Designing a nanobody against a Capnocytophaga leucine-rich repeat protein

The target is a leucine-rich repeat domain-containing protein from Capnocytophaga.

Target sequence, possibly a single domain: MKKYVLNQERNTLLKWLDHSSNIVDMQKDTFLKDITIIGECAFLDCITLEEVILPNKLTTIKHGAFLGCQKLTKIHIPDSVTQWEFSAFLCCESLDFSTLPKRIIETKLNQTIDMPDFIERLLYERINF

Starting nanobody, numbered sequentially along the chain: QVQLQESGGGLVQAGGSLRLSCAASGSFDFIDLMGWYRQAPGKEREFVATITSGGSSIYADSVKGRFTISRDNAKNTVYLQMNSLKPEDTAVYYCAVLAFRPSSDDGNYVYWGQGTQVTVSS

Co-folded model of the target and the binder:
Amino acid sequence: MKKYVLNQERNTLLKWLDHSSNIVDMQKDTFLKDITIIGECAFLDCITLEEVILPNKLTTIKHGAFLGCQKLTKIHIPDSVTQWEFSAFLCCESLDFSTLPKRIIETKLNQTIDMPDFIERLLYERINF
Amino acid sequence: QVQLQESGGGLVQAGGSLRLSCAASGSFDFIDLMGWYRQAPGKEREFVATITSGGSSIYADSVKGRFTISRDNAKNTVYLQMNSLKPEDTAVYYCAVLAFRPSSDDGNYVYWGQGTQVTVSS
């Protein structure tokens, strides 16, 4: 069974398909270990997911990447991540945000993030009116 | 190619109710997000509500408690039940979806409906 979808360049995880997983270790997968981007809504509503180990080459975590991962408690964000949207972790009700890297926590403290505004921006920016 | 078919708009008195529907059809693997936006005359388009494929819903503060979003995944249809309507809810309401199509670099595409008018009279 196919567990995930990559883009044509194979540098972006577009979608995680195995919604029965509780631990996803991307560093142990031949292709996932080399991706640089977690795509928009890639882990949307992965409600059994408790832990994610992100690949060491990752640079970017896009909008809604972990939206609705209600059981997610452990995520290791490597130092290589330089582009991210805090909205990636919205509705992660079990995630203790104090365990995230200080640089990510400091961004949240300096910004007001509203879930409706995030979703509107995600949808709106994909299509011009 | 995704087509959106909206229905349910109209004229209603303040305090009344309306139910909007939007059915998605066409070529896609999943629809990740389905939602509603609105635009009143002279104002920017604003978010109303969205619902994920797993049933998580998010509402604008101005509609919480009055509007309920739901979806039928088998029919690829999203609904907006609008109760206790106010004149301030008068707007064109747009259905929007985020559809997953793995043949692209992003995988996700946004599609918009043509809009349906909701008019709430005092």

All structures and outcomes here are computed predictions, not measurements, and real binding may differ.

The first mutant carries S53P in the nanobody's CDR2, where serine only grazes target D45. The change is predicted to improve binding, and this mutant becomes the parent. Proline packs against target L44, while nanobody S56 gains contact with target C91. The ring probably helps by covering a hydrophobic side chain and stiffening the loop.

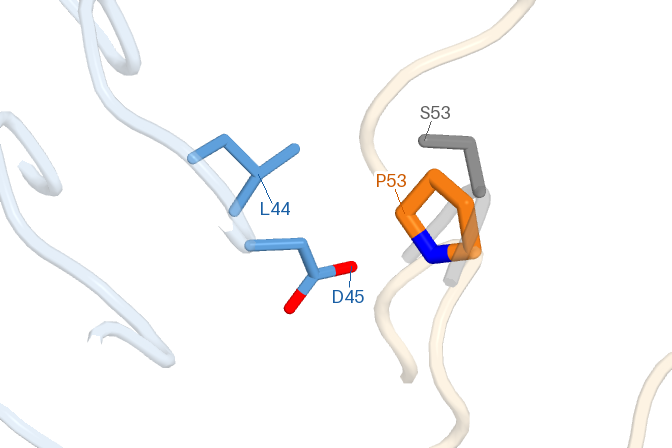
S53P beside target L44 and D45, with the old side chain gray, the new one orange and target residues blue. These views use one predicted model apiece and draw its polar contacts as dashes; some don't hold up in repeat predictions, and the text doesn't count them.

S104R replaces a CDR3 serine that brushes target L14. It is predicted to be tolerated, with no gain, so the parent stays. Arginine also only brushes L14, and nanobody D105 now lies near the like-charged target E9. A long side chain seems to find little to hold here.

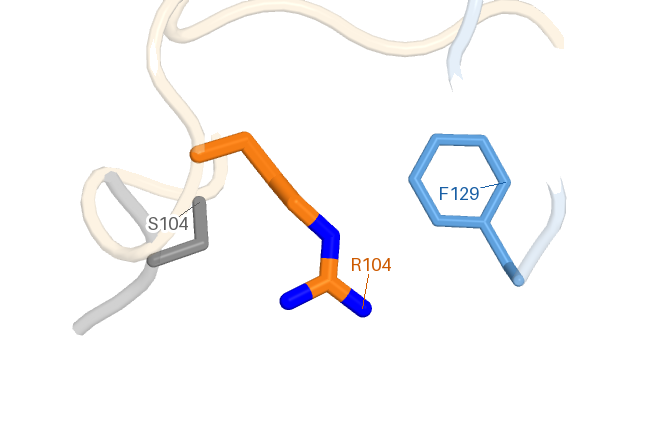
S104R with target F129.

G107S and N108E alter CDR3, where glycine lightly touches target L14 and asparagine hydrogen-bonds to the backbone of target E40. The mutant scores far below the parent. The binding pose shifts, the hydrogen bond disappears, and nanobody F100 loses target L14. Glutamate cannot donate a hydrogen bond as asparagine can, and it brings negative charge near E40, though losing the flexible glycine may also matter.

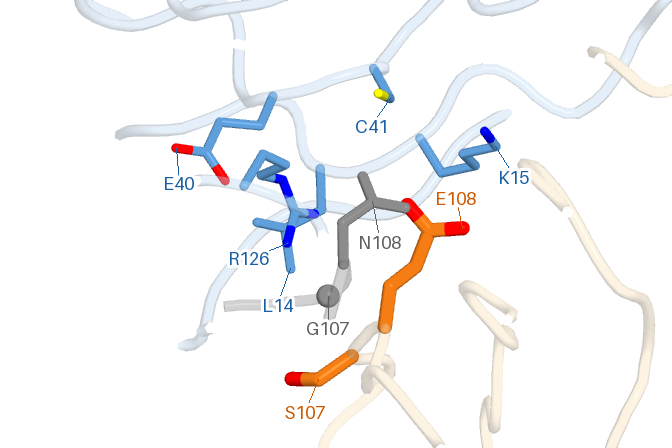
N108E and G107S with target L14, K15, E40, C41 and R126.

Next, G54S in CDR2 is paired with Y109R in CDR3. The glycine makes a backbone hydrogen bond with target D45, and the tyrosine grazes target R126. This mutant scores level with the parent and is set aside. Serine keeps the backbone bond and adds packing and a further hydrogen bond to D45, while arginine remains marginal. Extra contacts need not bring a net gain.

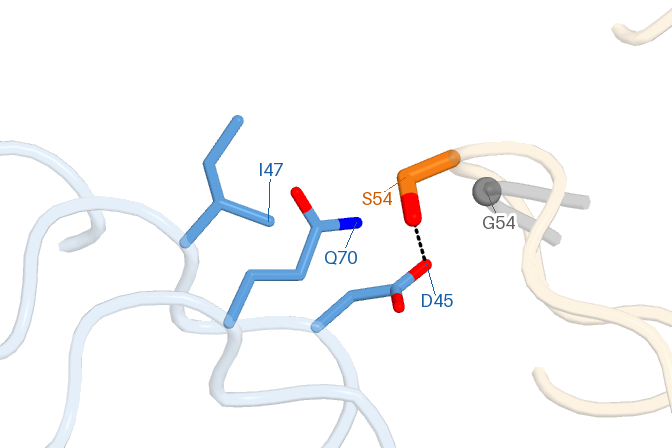
G54S with target D45, I47 and Q70.

F100Y adds a hydroxyl to the CDR3 ring that rests on target strand residues V5, L14 and K15. It is predicted to impair binding. Tyrosine holds on to L14 and K15 but loses V5, which suggests that this largely nonpolar patch suits an unsubstituted ring better.

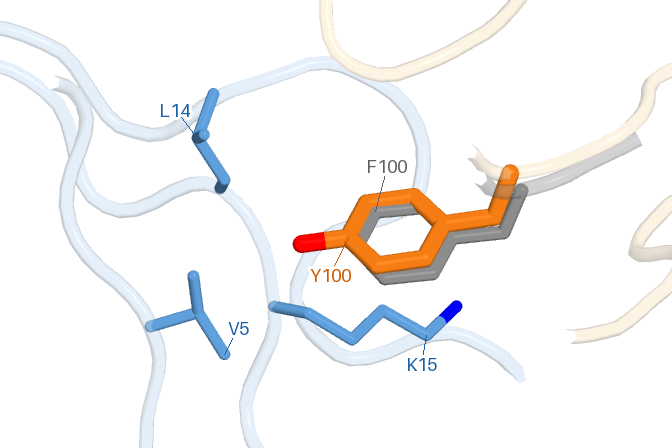
F100Y against target V5, L14 and K15.

I58T changes a CDR2 residue lying against target M115, and D106Y changes a CDR3 residue that forms a salt bridge with target R126. Together they are predicted to be severely damaging. No reliable pose emerges, so new contacts cannot be read. Lost hydrophobic surface and the lost charge pair are both plausible causes.

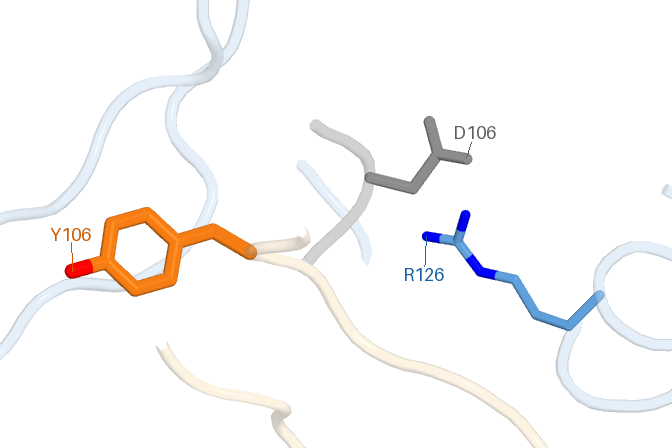
D106Y, overlaid on the parent's pose, with target R126.

S56T, at a CDR2 position touching target C91, is combined with F100Y, at the ring on target V5, L14 and K15. The mutant scores below the parent. Threonine still meets C91, but tyrosine now packs only against K15. Since F100Y is unfavorable alone, it may account for the decline, and threonine does not rescue it.

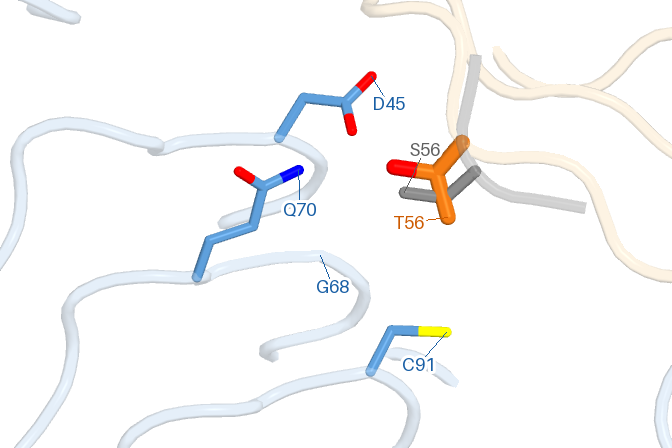
S56T with target D45, G68, Q70 and C91.

A96T and N108F sit in CDR3, where alanine barely reaches target L123 and asparagine bonds to the target E40 backbone. The pair is predicted to impair binding greatly. Threonine stays peripheral. Phenylalanine packs against target K15 and C41 and makes a backbone hydrogen bond with target R126, but the E40 bond is gone. Both mutants lacking N108 fare badly, which points to that bond, although each has a second change.

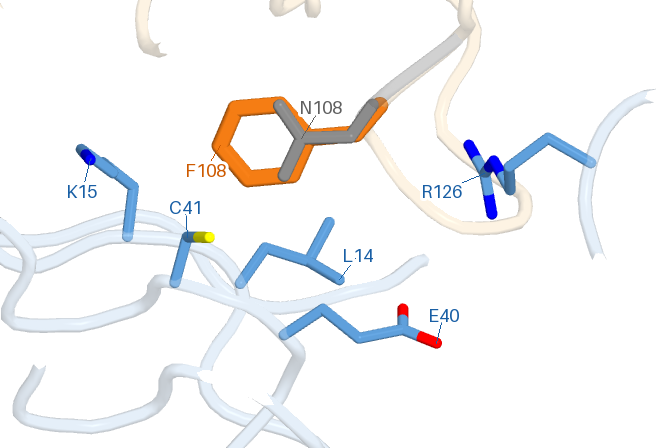
N108F with target L14, K15, E40, C41 and R126.

L98Y and G107R enlarge CDR3 residues that make only light contact, leucine with target C41 and L122, and glycine with target L14. They are predicted to be damaging. Tyrosine hydrogen-bonds to target E40, while arginine finds no stable partner. The pose moves, and nanobody F30, L33 and N108 lose their contacts with target K15, C41 and E40, respectively. The new bond apparently does not repay these losses.

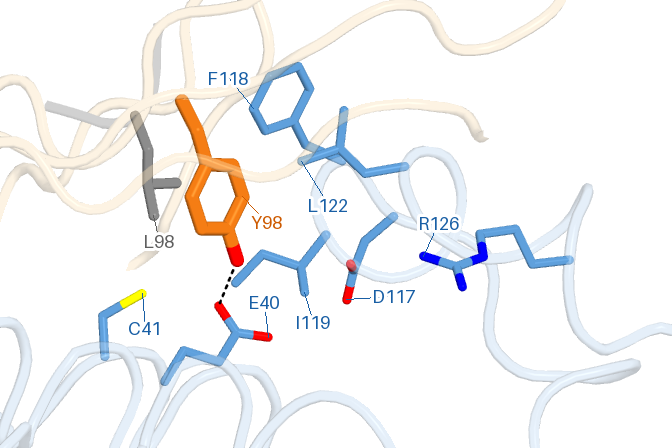
L98Y with target E40, C41, F118, I119, L122 and R126.

L33F changes a CDR1 leucine packed against target C41 and L67, and V110L changes a CDR3 valine packed against target L123. This mutant scores below the parent. Phenylalanine adds target L44 to its contacts, but L110 merely skims target L122. As the pose shifts, nanobody T52 loses target L67 and nanobody S56 loses target C91. The added bulk may push CDR2 out of place.

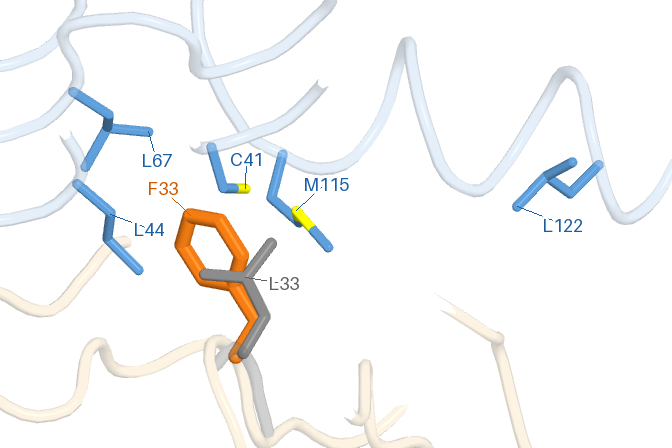
L33F with target C41, L44, L67, M115 and L122.

I58Y and S104V replace the isoleucine on target M115 and the serine brushing target L14. The combination is predicted to impair binding. Tyrosine reaches target C91 as well as M115, and valine makes no lasting contact. Meanwhile, nanobody L33 loses target C41, and nanobody T52 loses target L44 and L67. The larger ring perhaps gains its contact at its neighbors' expense.

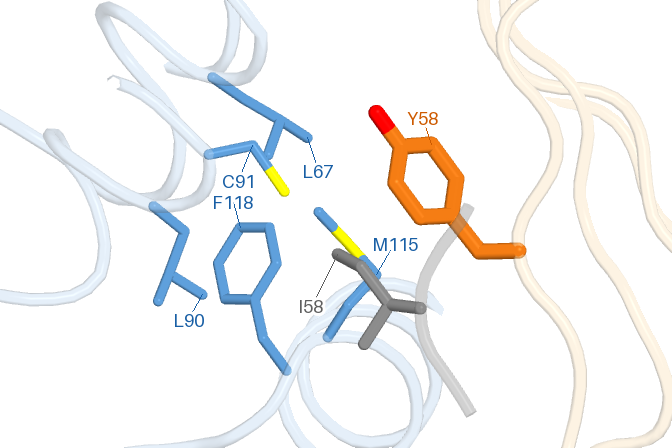
I58Y with target L67, L90, C91, M115 and F118.

I58K and F100N put polar side chains where hydrophobic ones meet target M115 and the target patch of V5, L14 and K15. The mutant scores far below the parent and has no dependable pose. Stripping nonpolar packing from both CDR2 and CDR3 is the likely reason, but the share of each is unknown.

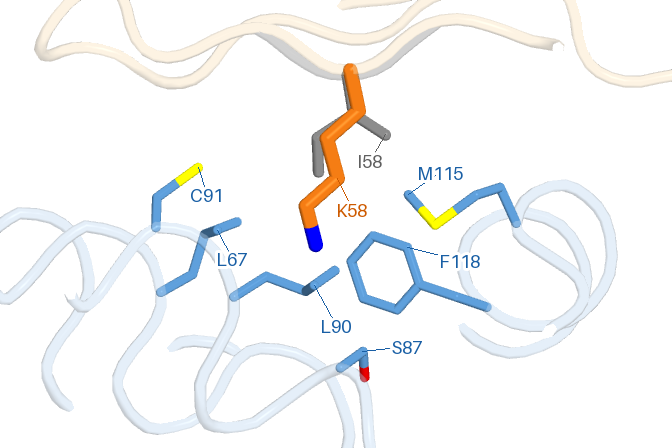
I58K, overlaid on the parent's pose, with target L67, L90, C91, M115 and F118.

T50I changes a CDR2 threonine resting on target helix residue I119, while L98V shortens the leucine near target C41 and L122. The pair is predicted to be neutral and is not kept. In a shifted pose, isoleucine meets target M115, valine grazes target I119 and L122, and nanobody L33 gains target L44 and F118. The packing appears rearranged without being improved.

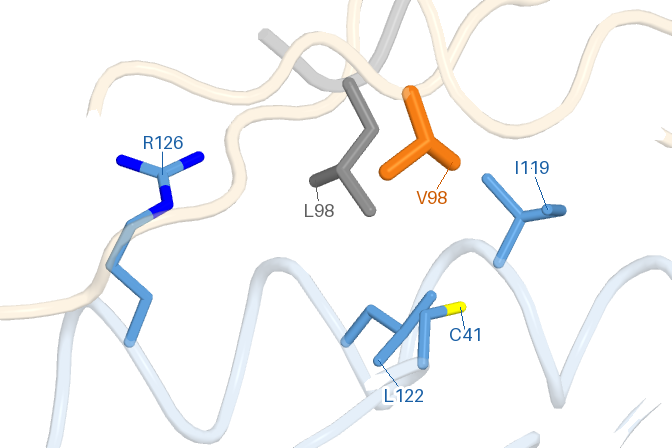
L98V with target C41, I119, L122 and R126.

F30D replaces the CDR1 ring lying against target K15, and I58Y again replaces the isoleucine on target M115. These changes are predicted to be damaging. Aspartate forms no stable contact, despite the chance of pairing with lysine. Tyrosine keeps M115, but nanobody S56 loses target C91. Either the lost ring at position 30 or the added bulk at 58 could be responsible.

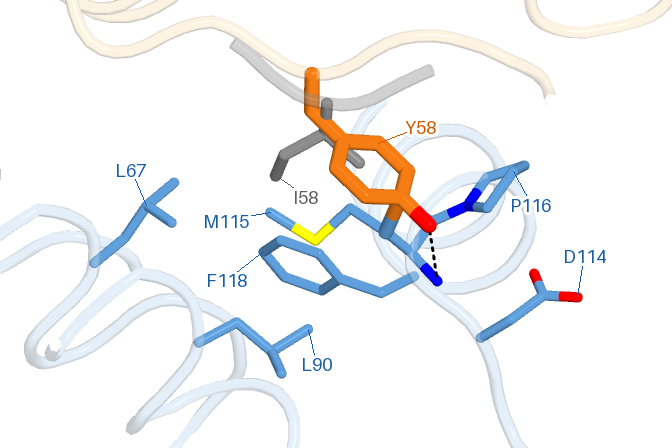
I58Y with target L67, L90, M115, P116 and F118.

Y59K changes a CDR2 tyrosine with no consistent target contact. It is predicted to leave binding about the same, and the parent is retained. Lysine only just reaches target helix residue E125, probably too loosely for the opposite charges to help.

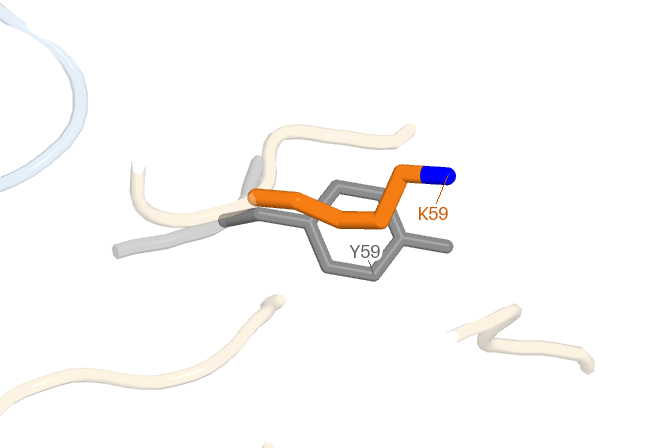
Y59K, with no target residue near enough to be drawn.

G54A and S57A place alanines in CDR2, where glycine bonds through its backbone to target D45 and serine has no regular partner. The pair is predicted to be advantageous, and both changes join S53P in the new parent. A54 keeps the bond and packs against D45, A57 stays out of contact, and nanobody F30 gains target L17. The methyl at 54 may help, but serine also packed there without a net gain, so the contacts do not settle which change matters.

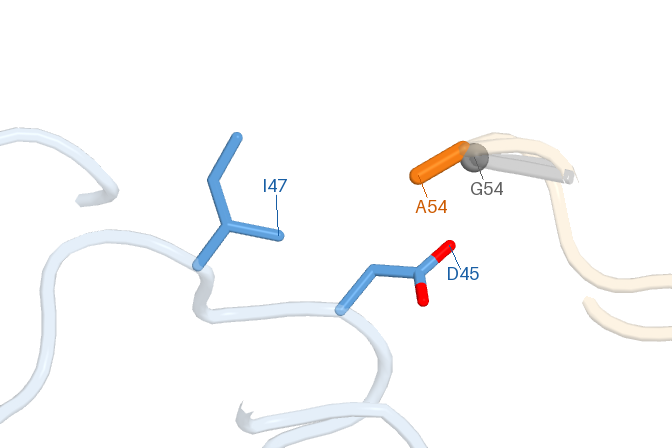
G54A with target D45 and I47.

In this parent, nanobody T50 has no steady contact and nanobody I58 packs against target C91. Changing them together, as T50D and I58V, is predicted to be severely damaging. No pose can be assigned with confidence. Aspartate may be costly to bury near the hydrophobic target residues F118 and I119, and the shorter valine may pack less well.

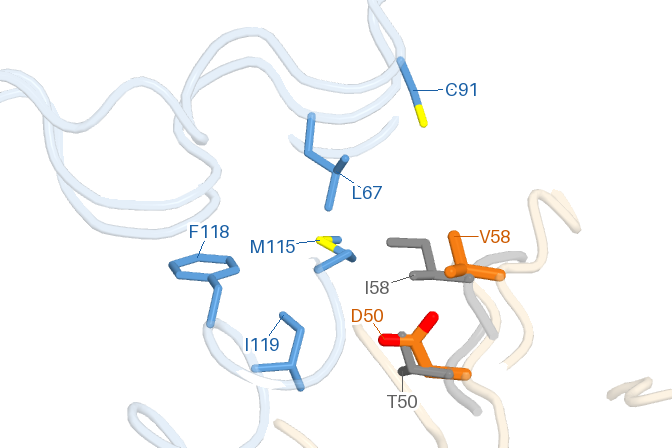
I58V and T50D, with target L67, C91, M115, F118 and I119.

L98K and P102E introduce charges into CDR3, where leucine grazes target C41 and proline grazes target V5. The mutant scores above the parent, and both changes are kept. The pose adjusts, K98 forms a salt bridge with target E40, and E102 forms one with target K2 while packing against V5. Turning marginal contacts into complementary charge pairs probably explains the gain, though neither change is tested alone.

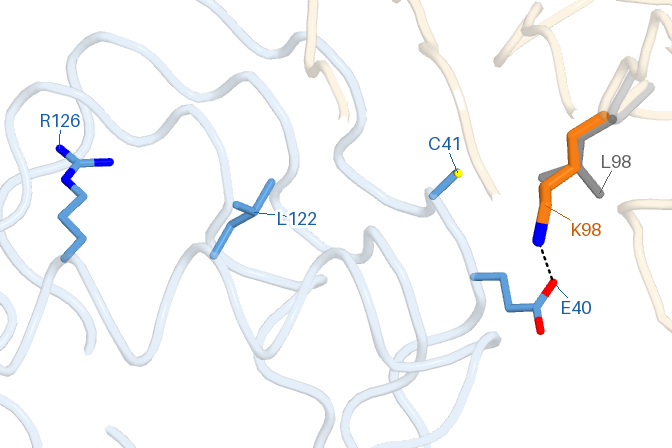
L98K with target E40, C41, L122 and R126.

This mutant is the best design overall, carrying S53P, G54A, S57A, L98K and P102E. It scores far above the starting nanobody, and its interface is predicted with confidence.

Final sequence: QVQLQESGGGLVQAGGSLRLSCAASGSFDFIDLMGWYRQAPGKEREFVATITPAGSAIYADSVKGRFTISRDNAKNTVYLQMNSLKPEDTAVYYCAVKAFRESSDDGNYVYWGQGTQVTVSS

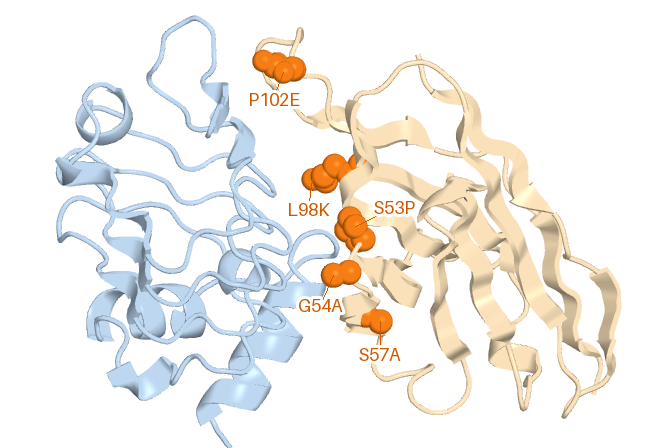
The final complex, with the target pale blue, the nanobody pale orange and the changed side chains as orange spheres.

On this target, the predictions favor close packing by modest side chains over the loops. Nanobody L33, T52 and P53 cover target L44, with L33 and T52 also reaching target L67. Nanobody T52 and the A54 backbone hydrogen-bond to target D45, and nanobody S56 bonds to target Q70. Isoleucine at 58 rests on target L90 and C91. Every mutant replacing it scores lower, although always alongside another change.

Phenylalanines supply further packing, with nanobody F100 on target V5, L14 and K15, F30 on target L17, and framework F47 on target F118. The charged sites favor complementary partners: nanobody D32 for target K15, K98 for target E40, and E102 for target K2. Asparagine at 108 provides a hydrogen bond to the target E40 backbone.

The predictions argue most directly against tyrosine at nanobody position 100. Less certainly, because the changes come in pairs, they disfavor replacing G107 or N108, removing the charge at 106, placing an acid at 30 or 50, and adding bulk at 33 or 110. Positive charges at 59 or 104 bring no predicted benefit, and new contacts appear most useful when they leave the existing ones in place.